Tuning an antibody Fv against salivary cystatin-L

An arginine stands out from a beta strand of salivary cystatin-L, a protease inhibitor from the tick Ixodes scapularis. Its side chain combines a long aliphatic stem with a charged tip, and around it lies a mixture of polar, charged and hydrophobic residues. All the structures and changes in binding described here are computed, and none has been measured.

The target sequence is: TGVFGGYSERANHQANPEFLNLAHYATSTWSAQQPGKTHFDTVAEVVKVETQVVAGTNYRLTLKVAESTCELTSTYNKDTCLPKADAAHRTCTTVVFENLQGDKSVSPFECEAA

The starting Fv is: VH: QVQLQESGPGLVKPSETLSLTCTVSGFSLVGLELHWVRQAPGKGLEWLGVIFFNGATGYNTPFTSRLTISVDTSKNQFSLKLSSVTAADTAVYYCARVGIYGLDHWGQGTLVTVSS VL: EIVLTQSPDFQSVTPKEKVTITCRASQSVSSYLHWYQQKPDQSPKLLIKHASTLQSGIPSRFSGSGSGTDFTLTINSLEAEDAATYYCQQDYGGLWTFGQGTKLEIK

The two are predicted to dock like this:
């Protein structure tokens, strides 16, 4: 049996570039799997990062996301796959589990209606 | 649709082990956080513990010596075993999953009575 | 252990009235506080998550507020079907707890 902590919000999450990388990974991965999508979604803002130790780490990410300029036939790149100029931003929450070996799993996004 | 269903024997003798299964369907097990909660007749809700898809567990303090929660991903099944039961363990047992926040899906519950 | 104390334990209410139920935590749980409704012989149902966010499919007459140690569930024009027991629950720490419950009856 293990002892688990609850979620803790990361103060100054913007100072850790790995949270931005994680957000882009989660957003591009999840959006590419959604029926009807032709373009990756991308991250407009990382609003909140919460972490929980669970023999590995759960990251609960609150993100502003938007449809990006990159088609699913291309390779996602966080630096070039920018939000489309007229894309609506929406606030979504997801959980990414990272095991002790560094493998990541992305849970379904839950988004506010546009 | 997301469904959780508890199953197991309704009657367990004192000092024996209570054994329950929760079968899950209608969503991916990736990232799943599944909890067990019980409710004695006429009483409130009591959290028992959690299991994650990777098999990691956490147990409420009074149950750490008696409770085992496990998962069989090939069968989409989670199990609860509670050893050395007494009449105080008589309750409706629920499995429930966490969405982003809170337990957003619950099974129907199964009553387990501990009696001679 | 974080103890959640609900108030009142029981309330008899008239339809269309505004109803307020409180939940006090023995230490701060930030906004990691959720509310559930449970009708007789049914499973609990999530109403409000993360202190104030309405769960999908829940009527807008339900609302939640608060943070830290003091939280409130409000029903803003009680319907007959709202007769139920209501529980708060925290998941701030690794040891989850529920409040003792608040039972609402219709007069």
């Amino acid at each position: 049996t293990g002892v688990f902590g609850g979620y803790s919000e990361r103060a100054n999450h913007q100072a850790n570039p790995e949270f931005l990388n994680l957000a882009h990974y989660a957003t591009s991965t999840w959006s590419a799997q959604q029926p009807g999508k032709t373009h990756f979604d991308t991250v407009a803002e990382v609003v909140k990062v919460e972490t929980q130790v669970v023999a590995g780490t759960n990251y609960r990410l609150t993100l502003k996301v938007a449809e990006s300029t990159c088609e699913l036939t291309s390779t996602y790149n966080k630096d070039t796959c920018l939000p489309k100029a007229d894309a609506a931003h929406r606030t979504c929450t997801t959980v990414v589990f990272e095991n002790l070996q560094g493998d990541k799993s992305v849970s379904p996004f839950e988004c506010e209606a546009a | 649709q997301v469904q959780l269903q508890e199953s197991g024997p309704g009657l367990v003798k004192p000092s024996e082990t209570l054994s329950l299964t929760c079968t899950v369907s209608g969503f991916s097990l990736v990232g799943l956080e599944l909890h067990w909660v019980r409710q004695a007749p006429g009483k409130g809700l009591e959290w028992l513990g959690v299991i994650f898809f990777n098999g990691a567990t956490g147990y409420n303090t009074p149950f750490t010596s008696r409770l085992t929660i496990s998962v069989d991903t090939s069968k989409n099944q989670f199990s609860l075993k509670l050893s050395s039961v007494t009449a105080a363990d008589t309750a409706v047992y629920y499995c429930a999953r966490v969405g982003i926040y809170g337990l957003d899906h619950w099974g129907q519950g199964t009553l387990v009575t501990v009696s001679s | 252990e974080i103890v959640l104390t609900q108030s009142p334990d029981f309330q008899s209410v008239t339809p269309k009235e505004k109803v307020t139920i409180t939940c006090r935590a023995s230490q701060s749980v930030s906004s990691y506080l959720h509310w559930y409704q449970q009708k007789p012989d049914q499973s609990p149902k999530l109403l409000i998550k993360h202190a104030s966010t309405l769960q999908s499919g829940i009527p807008s007459r339900f609302s939640g507020s608060g943070s830290g140690t003091d939280f409130t569930l409000t029903i803003n024009s009680l319907e007959a079907e709202d007769a139920a027991t209501y529980y708060c629950q925290q998941d701030y720490g690794g040891l989850w707890t529920f409040g003792q419950g608040t039972k609402l009856e219709i007069k």

Binder residues carry H: or L: for the heavy or light chain, and unprefixed residues are the target's. Numbering runs sequentially along each chain and follows no antibody scheme. Each round mutates the best design so far, which we call the parent.

In round 1, binding after H:L29F + H:G58F is predicted to be stronger. The starting Fv cannot be placed reliably on the target, so we have no earlier contacts to compare. Now H:Phe58 in CDR-H2 lies against Phe4 and Gly5 near the target's N terminus, while H:Phe29 in CDR-H1 finds no consistent partner. A ring replacing glycine plausibly supplies missing packing surface, though the mutations are not separated here. Both are carried forward.

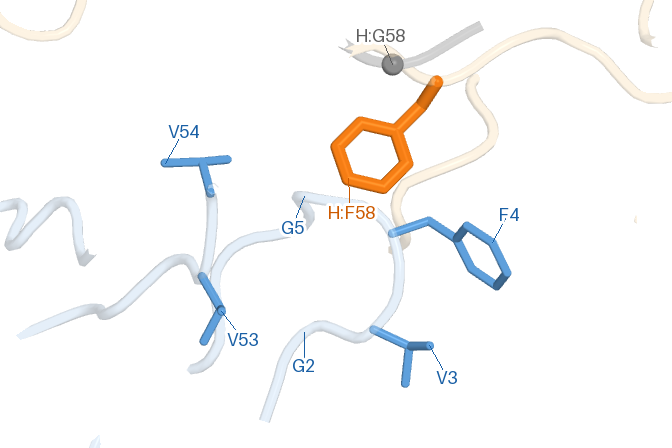
H:G58F near Phe4, Gly5 and Val54, with the old side chain gray, the new one orange and target residues blue. Only one of the repeated predictions is pictured each time, with dashes for its possible hydrogen bonds; the description keeps to bonds found in a majority of the models.

In round 2, incorporating H:I100N + H:Y101D is expected to reduce affinity sharply. In the parent, these CDR-H3 residues both rest on that arginine, Arg60. H:Ile100 also hydrogen-bonds to it through the backbone and touches Thr93, Thr94 and Glu110, while H:Tyr101 hydrogen-bonds to Glu50. The mutant has no dependable docking. It probably suffers from lost hydrophobic surface and from an aspartate brought near Glu50, and it is dropped.

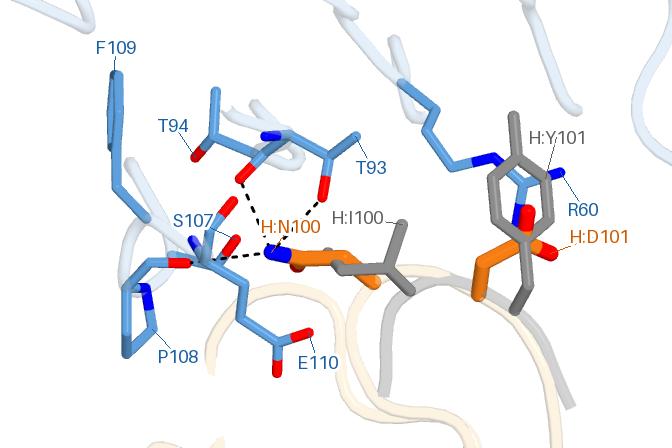
H:I100N + H:Y101D with Arg60, Thr93, Thr94 and Glu110.

Round 3 brings H:F29D + H:V30P + H:Y101F + L:G94E, which the calculation places far below the parent. Beforehand, H:Val30 lies along Ser105, Val106 and Ser107, L:Gly94 grazes Phe4 and Gly6, and H:Phe29 has no regular contact. Afterwards the binding geometry is uncertain. Removing the H:Tyr101 hydroxyl, the likely partner of Glu50, could hurt, as could the added negative charges, but we cannot single out a culprit.

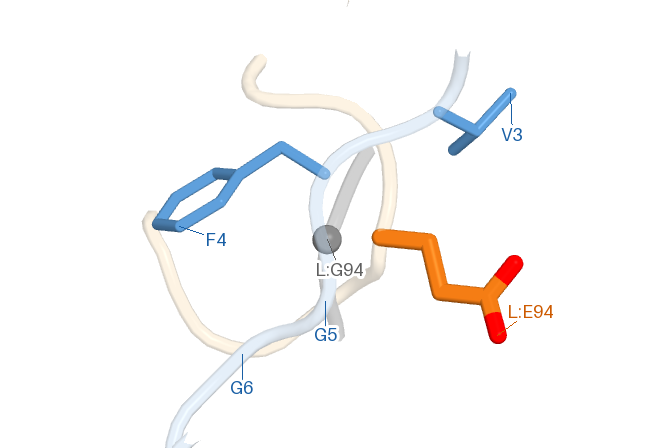
L:G94E beside Val3, Phe4, Gly5 and Gly6.

L:K49N, in round 4, is worth a look because it severely impairs predicted binding. L:Lys49 is a framework residue, yet it forms a salt bridge with Glu110. Asparagine is shorter and neutral, and with it the Fv no longer settles convincingly on the target. The natural inference is that this charge pair helps anchor the complex. The lysine stays.

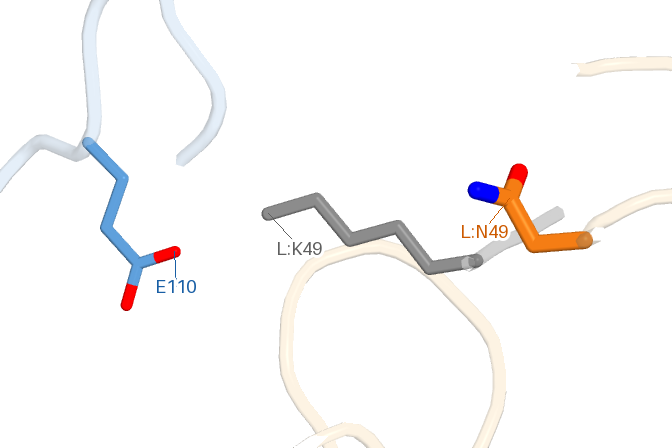
L:K49N and the target's Glu110.

In round 5, modelled binding of the target after H:A56V + H:G99R improves. Neither original residue engages the target consistently. H:Val56 now meets Val54, and H:Arg99 reaches from CDR-H3 to form a salt bridge with Glu110 and a hydrogen bond to the Pro108 backbone. Either the hydrophobic contact or the charge pairing could account for the gain, and both mutations pass into the new parent.

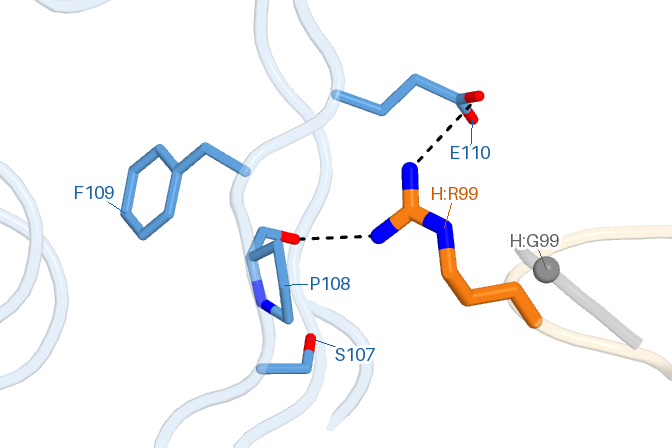
H:G99R alongside Ser107, Pro108, Phe109 and Glu110.

In round 6, the predicted effect of H:S28F + H:F58A + L:Y32F + L:Y92S is roughly neutral. H:Phe28 gives up the serine's contact with Pro108, which H:Phe27 and H:Phe29 take over. H:Ala58 touches Gly2 and Val3 in place of Phe4 and Gly5. L:Phe32 cannot keep the hydrogen bond to Glu50, L:Ser92 loses only glancing contacts, and the H:Arg99 salt bridge goes. The new packing may offset these losses. The parent is retained.

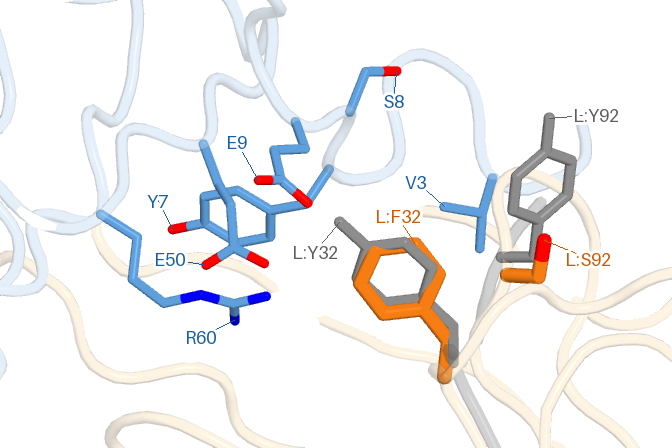
L:Y32F + L:Y92S with Val3, Tyr7, Glu50 and Arg60.

In round 7, binding after H:F58Y is computed to be about the same. Tyrosine preserves the packing against Phe4 and Gly5 and adds a hydrogen bond to the Val53 backbone. Meanwhile H:Arg99 exchanges its Glu110 salt bridge for a bond to the Phe109 backbone. A new hydrogen bond often only replaces one to water, which may be why nothing is gained. Phenylalanine remains.

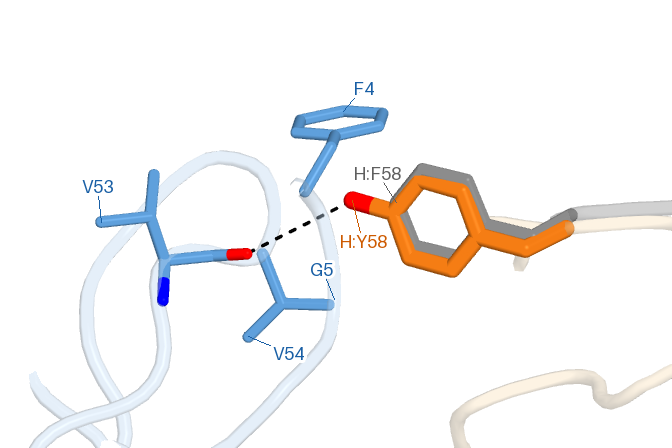
H:F58Y near Phe4, Gly5, Val53 and Val54.

Incorporating L:Y92S alone, in round 8, is expected to leave affinity essentially unaltered. This CDR-L3 tyrosine only brushes Val3, Gly6 and Tyr7, and serine still skims Val3 and Tyr7. The ring apparently buries too little surface to matter, consistent with round 6. The mutation is not adopted.

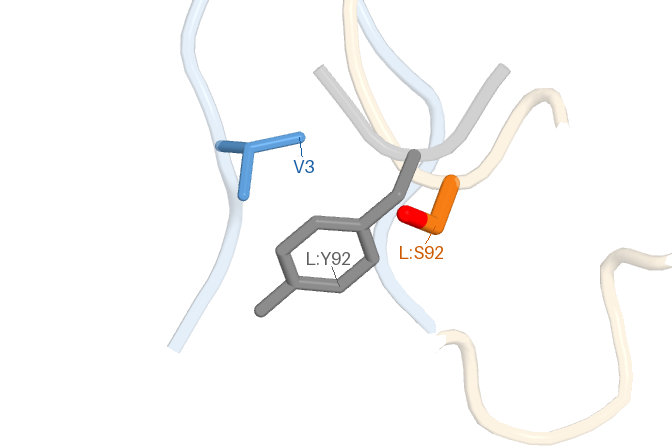
L:Y92S next to the target's Val3.

In round 9, modelling H:I100V against the target places it below the parent. Valine keeps the backbone hydrogen bond to Arg60 and the contact with Thr93 but no longer reaches Glu110. Next door, H:Arg99 loses its bond to Pro108, and fresh contacts elsewhere do not appear to compensate. Isoleucine's extra carbon seems to fill useful space, so we keep it.

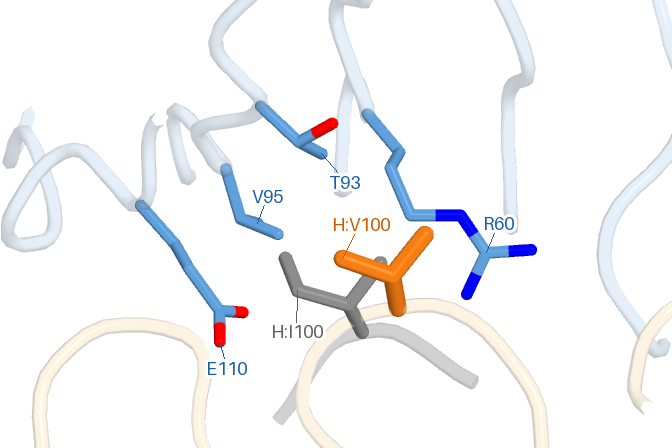
H:I100V among Arg60, Thr93, Val95 and Glu110.

H:S28P + H:N54A, in round 10, deserves a look because it weakens predicted binding. H:Pro28 loses the serine's contact with Pro108, and H:Val30 stops packing against Val106 and Ser107, although it gains a backbone bond to the latter. H:Ala54 touches Phe97 but forfeits the asparagine's hydrogen bond to the Val54 backbone. The cost could lie in that bond or in a reshaped CDR-H1. Neither mutation is kept.

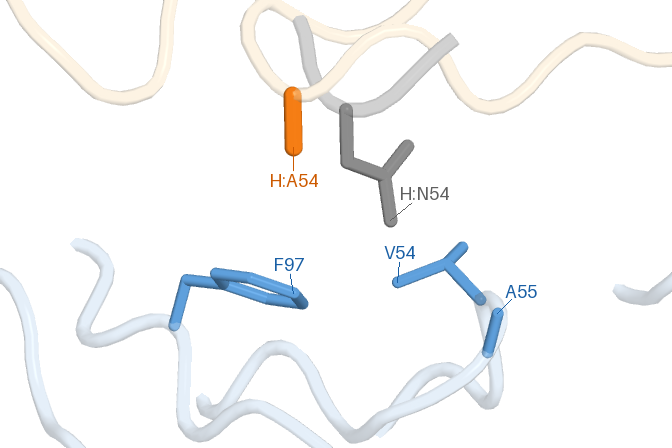
H:N54A with Val54, Ala55 and Phe97.

In round 11, computed binding of the target after H:V30P improves. Where valine lies along Ser105 to Ser107, proline sits against Phe97. H:Phe29 comes onto Ser107, and H:Ser28 leaves Pro108. Proline packs well on aromatic rings and restricts the backbone, and either property could help. It joins the parent, a reminder that a useful mutation can hide in a losing combination such as round 3.

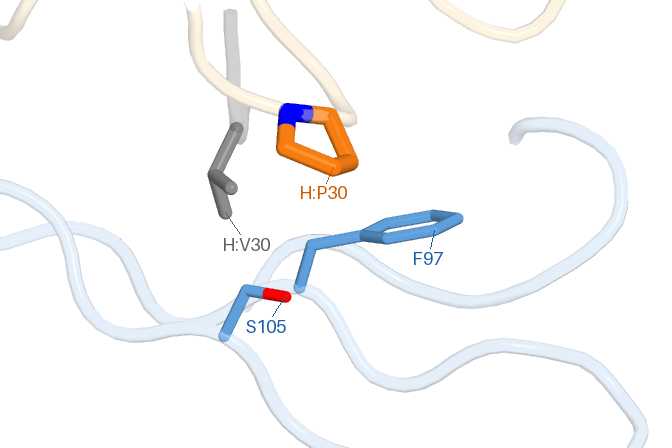
H:V30P near Phe97 and Ser105, with the old binder laid onto the new pose.

In round 12, the effect of H:F29Q on predicted binding is strongly negative. Glutamine touches Pro108 in place of Ser107. Farther away, the L:Lys49 salt bridge to Glu110 disappears, along with a hydrogen bond that H:Tyr101 makes to Lys48 in this parent. The penalty is large for the ring's modest direct contact, suggesting that it also helps set the loop and the seating of the Fv. H:Phe29 stays.

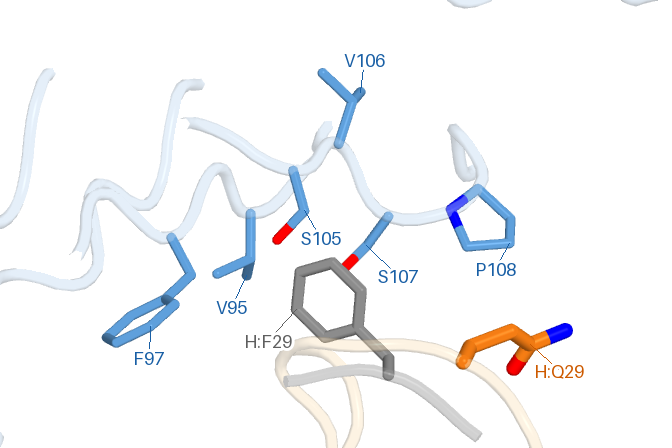
H:F29Q with Val95, Phe97, Ser107 and Pro108.

In round 13, binding after H:F29D + L:Y32N is predicted to be weaker. H:Asp29 hydrogen-bonds to Ser107 and touches Pro108, so it is hardly short of contacts. L:Asn32, however, only skirts Glu50, which the tyrosine both leans on and hydrogen-bonds to. H:Tyr101 again lets go of Lys48. The new polar bond seems insufficient to repay the loss of the aromatic side chains, and the parent stands.

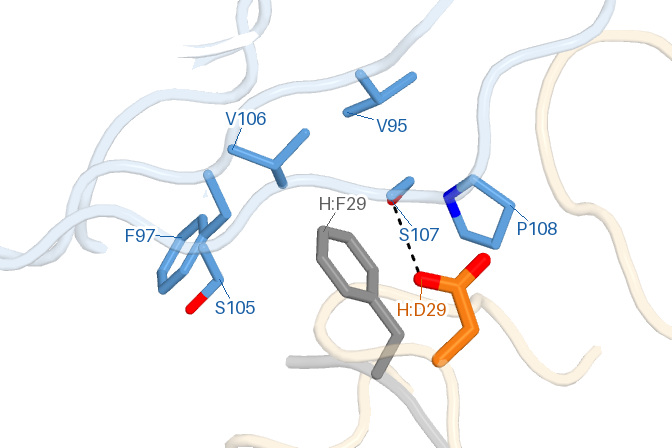
H:F29D beside Val95, Phe97 and the stretch from Ser105 to Pro108.

In round 14, incorporating H:F52W + L:H50S is expected to make little difference to affinity. Tryptophan retains the packing against Gln52 and Val54, extends to Gly5 and hydrogen-bonds to Gln52. Serine loses the histidine's hydrogen bond to Lys48, and H:Tyr101 releases that lysine too. A gain may be cancelling a loss, or both mutations may matter little. Neither goes forward.

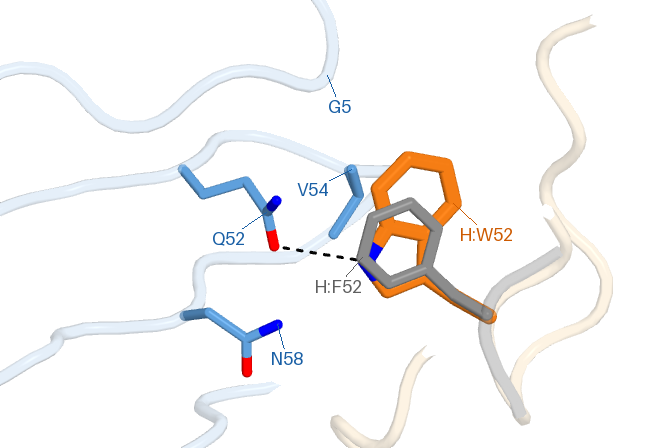
H:F52W with Gly5, Gln52, Val54 and Asn58.

Round 15 tries H:F29L + H:N54A, and the prediction puts it below the parent. Leucine loses the ring's contact with Ser107 and finds no lasting replacement. Alanine only grazes Val54 and Ala55, without the backbone hydrogen bond. Both designs containing H:N54A have fared worse, which hints that the bond is useful, although each carries another mutation. The parent is unchanged.

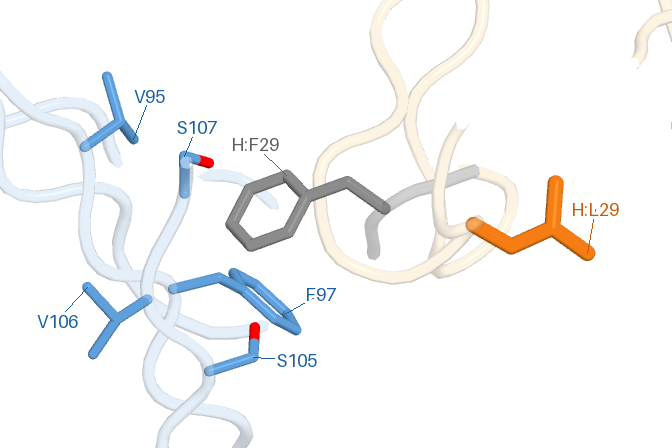
H:F29L near Val95, Phe97 and Ser107.

H:L32D + H:L34F + H:V98M + L:Q55H, in round 16, is worth a look because it greatly improves predicted binding. None of the original residues holds a contact with the target, and among the replacements only H:Met98 does, laying its long, flexible side chain against Tyr7. Elsewhere H:Phe29 gains Val95 and H:Asn54 bonds to the Ala55 backbone, while H:Arg99 moves onto Ser107, surrendering its Glu110 salt bridge and Pro108 hydrogen bond. These contacts do not fully explain so large a gain, and indirect changes in loop shape may contribute. All four mutations are carried forward.

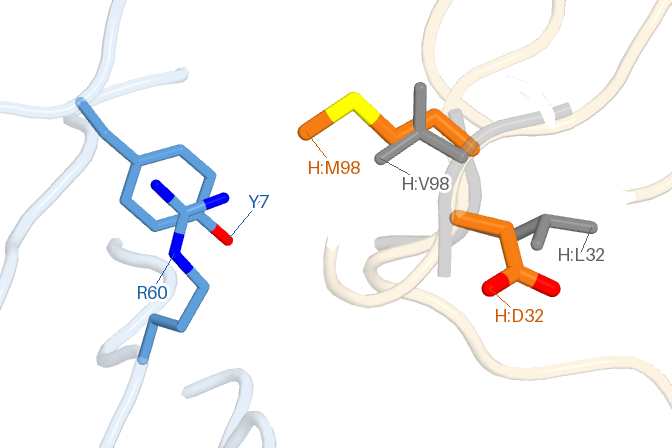
H:V98M + H:L32D with Tyr7 and Arg60.

In round 17, modelled binding of the target after H:F29L + H:N54Q deteriorates badly. By now H:Phe29 nestles among Val95, Phe97, Ser105, Val106 and Ser107, of which leucine reaches only Ser107. The longer H:Gln54 rests on Phe97 and abandons the backbone of Val54 and Ala55, and H:Gly31 loses its backbone bond to Asn58. Both mutations are chemically conservative, so shape and length are the likely issue. They are discarded.

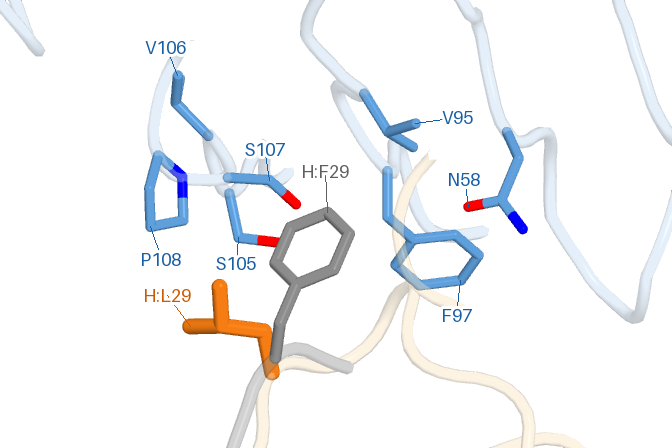
H:F29L with Asn58, Val95, Phe97 and Ser105 to Pro108.

In round 18, the computed effect of H:F29L + H:P30V + H:F58G + H:I100V is strongly negative. H:Leu29 disengages, and H:Val30 leaves Phe97 to lie along Ser105 to Ser107. H:Gly58 retains only a trace of contact with Phe4, and H:Val100 again falls short of Glu110. The Fv shifts, losing hydrogen bonds to Gln52, Ala55 and Asn58. Trimming packing surface from every heavy-chain loop probably undermines the whole arrangement, and the parent is kept.

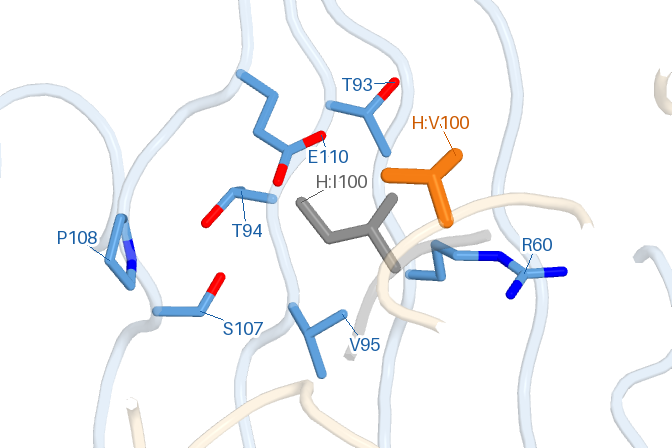
H:I100V with Arg60, Thr93, Thr94 and Glu110.

The best design is therefore the one from round 16. It carries H:L29F + H:V30P + H:L32D + H:L34F + H:A56V + H:G58F + H:V98M + H:G99R + L:Q55H, has a confidently modelled interface, and is predicted to bind far better than the starting Fv.

Its sequence is: VH: QVQLQESGPGLVKPSETLSLTCTVSGFSFPGDEFHWVRQAPGKGLEWLGVIFFNGVTFYNTPFTSRLTISVDTSKNQFSLKLSSVTAADTAVYYCARMRIYGLDHWGQGTLVTVSS VL: EIVLTQSPDFQSVTPKEKVTITCRASQSVSSYLHWYQQKPDQSPKLLIKHASTLHSGIPSRFSGSGSGTDFTLTINSLEAEDAATYYCQQDYGGLWTFGQGTKLEIK

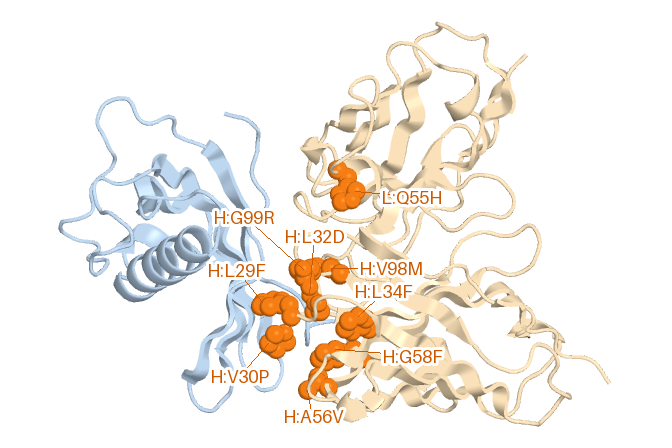
The final complex, with the target pale blue, the binder pale orange and side chains that differ from the start as orange spheres.

Around Arg60, the predictions favor isoleucine at H:100, bonding to the arginine through its backbone and covering Thr93 and Glu110, with tyrosine at H:101. That tyrosine and L:Tyr32 hydrogen-bond to Glu50, though neither is tested alone. For Glu110 they favor lysine at L:49, whereas the salt bridge from H:Arg99 appears dispensable. On the patch around Val95 and Phe97 they prefer phenylalanine at H:29 followed by proline at H:30.

With less certainty, they favor asparagine at H:54 for the backbone of Val54 and Ala55, and methionine at H:98 against Tyr7, together with the mutations that accompany it. Phenylalanine or tyrosine at H:58 suits Phe4 and Gly5, although alanine is tolerated in one combination, and L:92 can do without its ring. The changes to avoid, on these predictions, are polar or smaller residues at H:29, a shorter side chain at H:100, small polar replacements for the H:Ile100 and H:Tyr101 pair, and loss of the positive charge at L:49.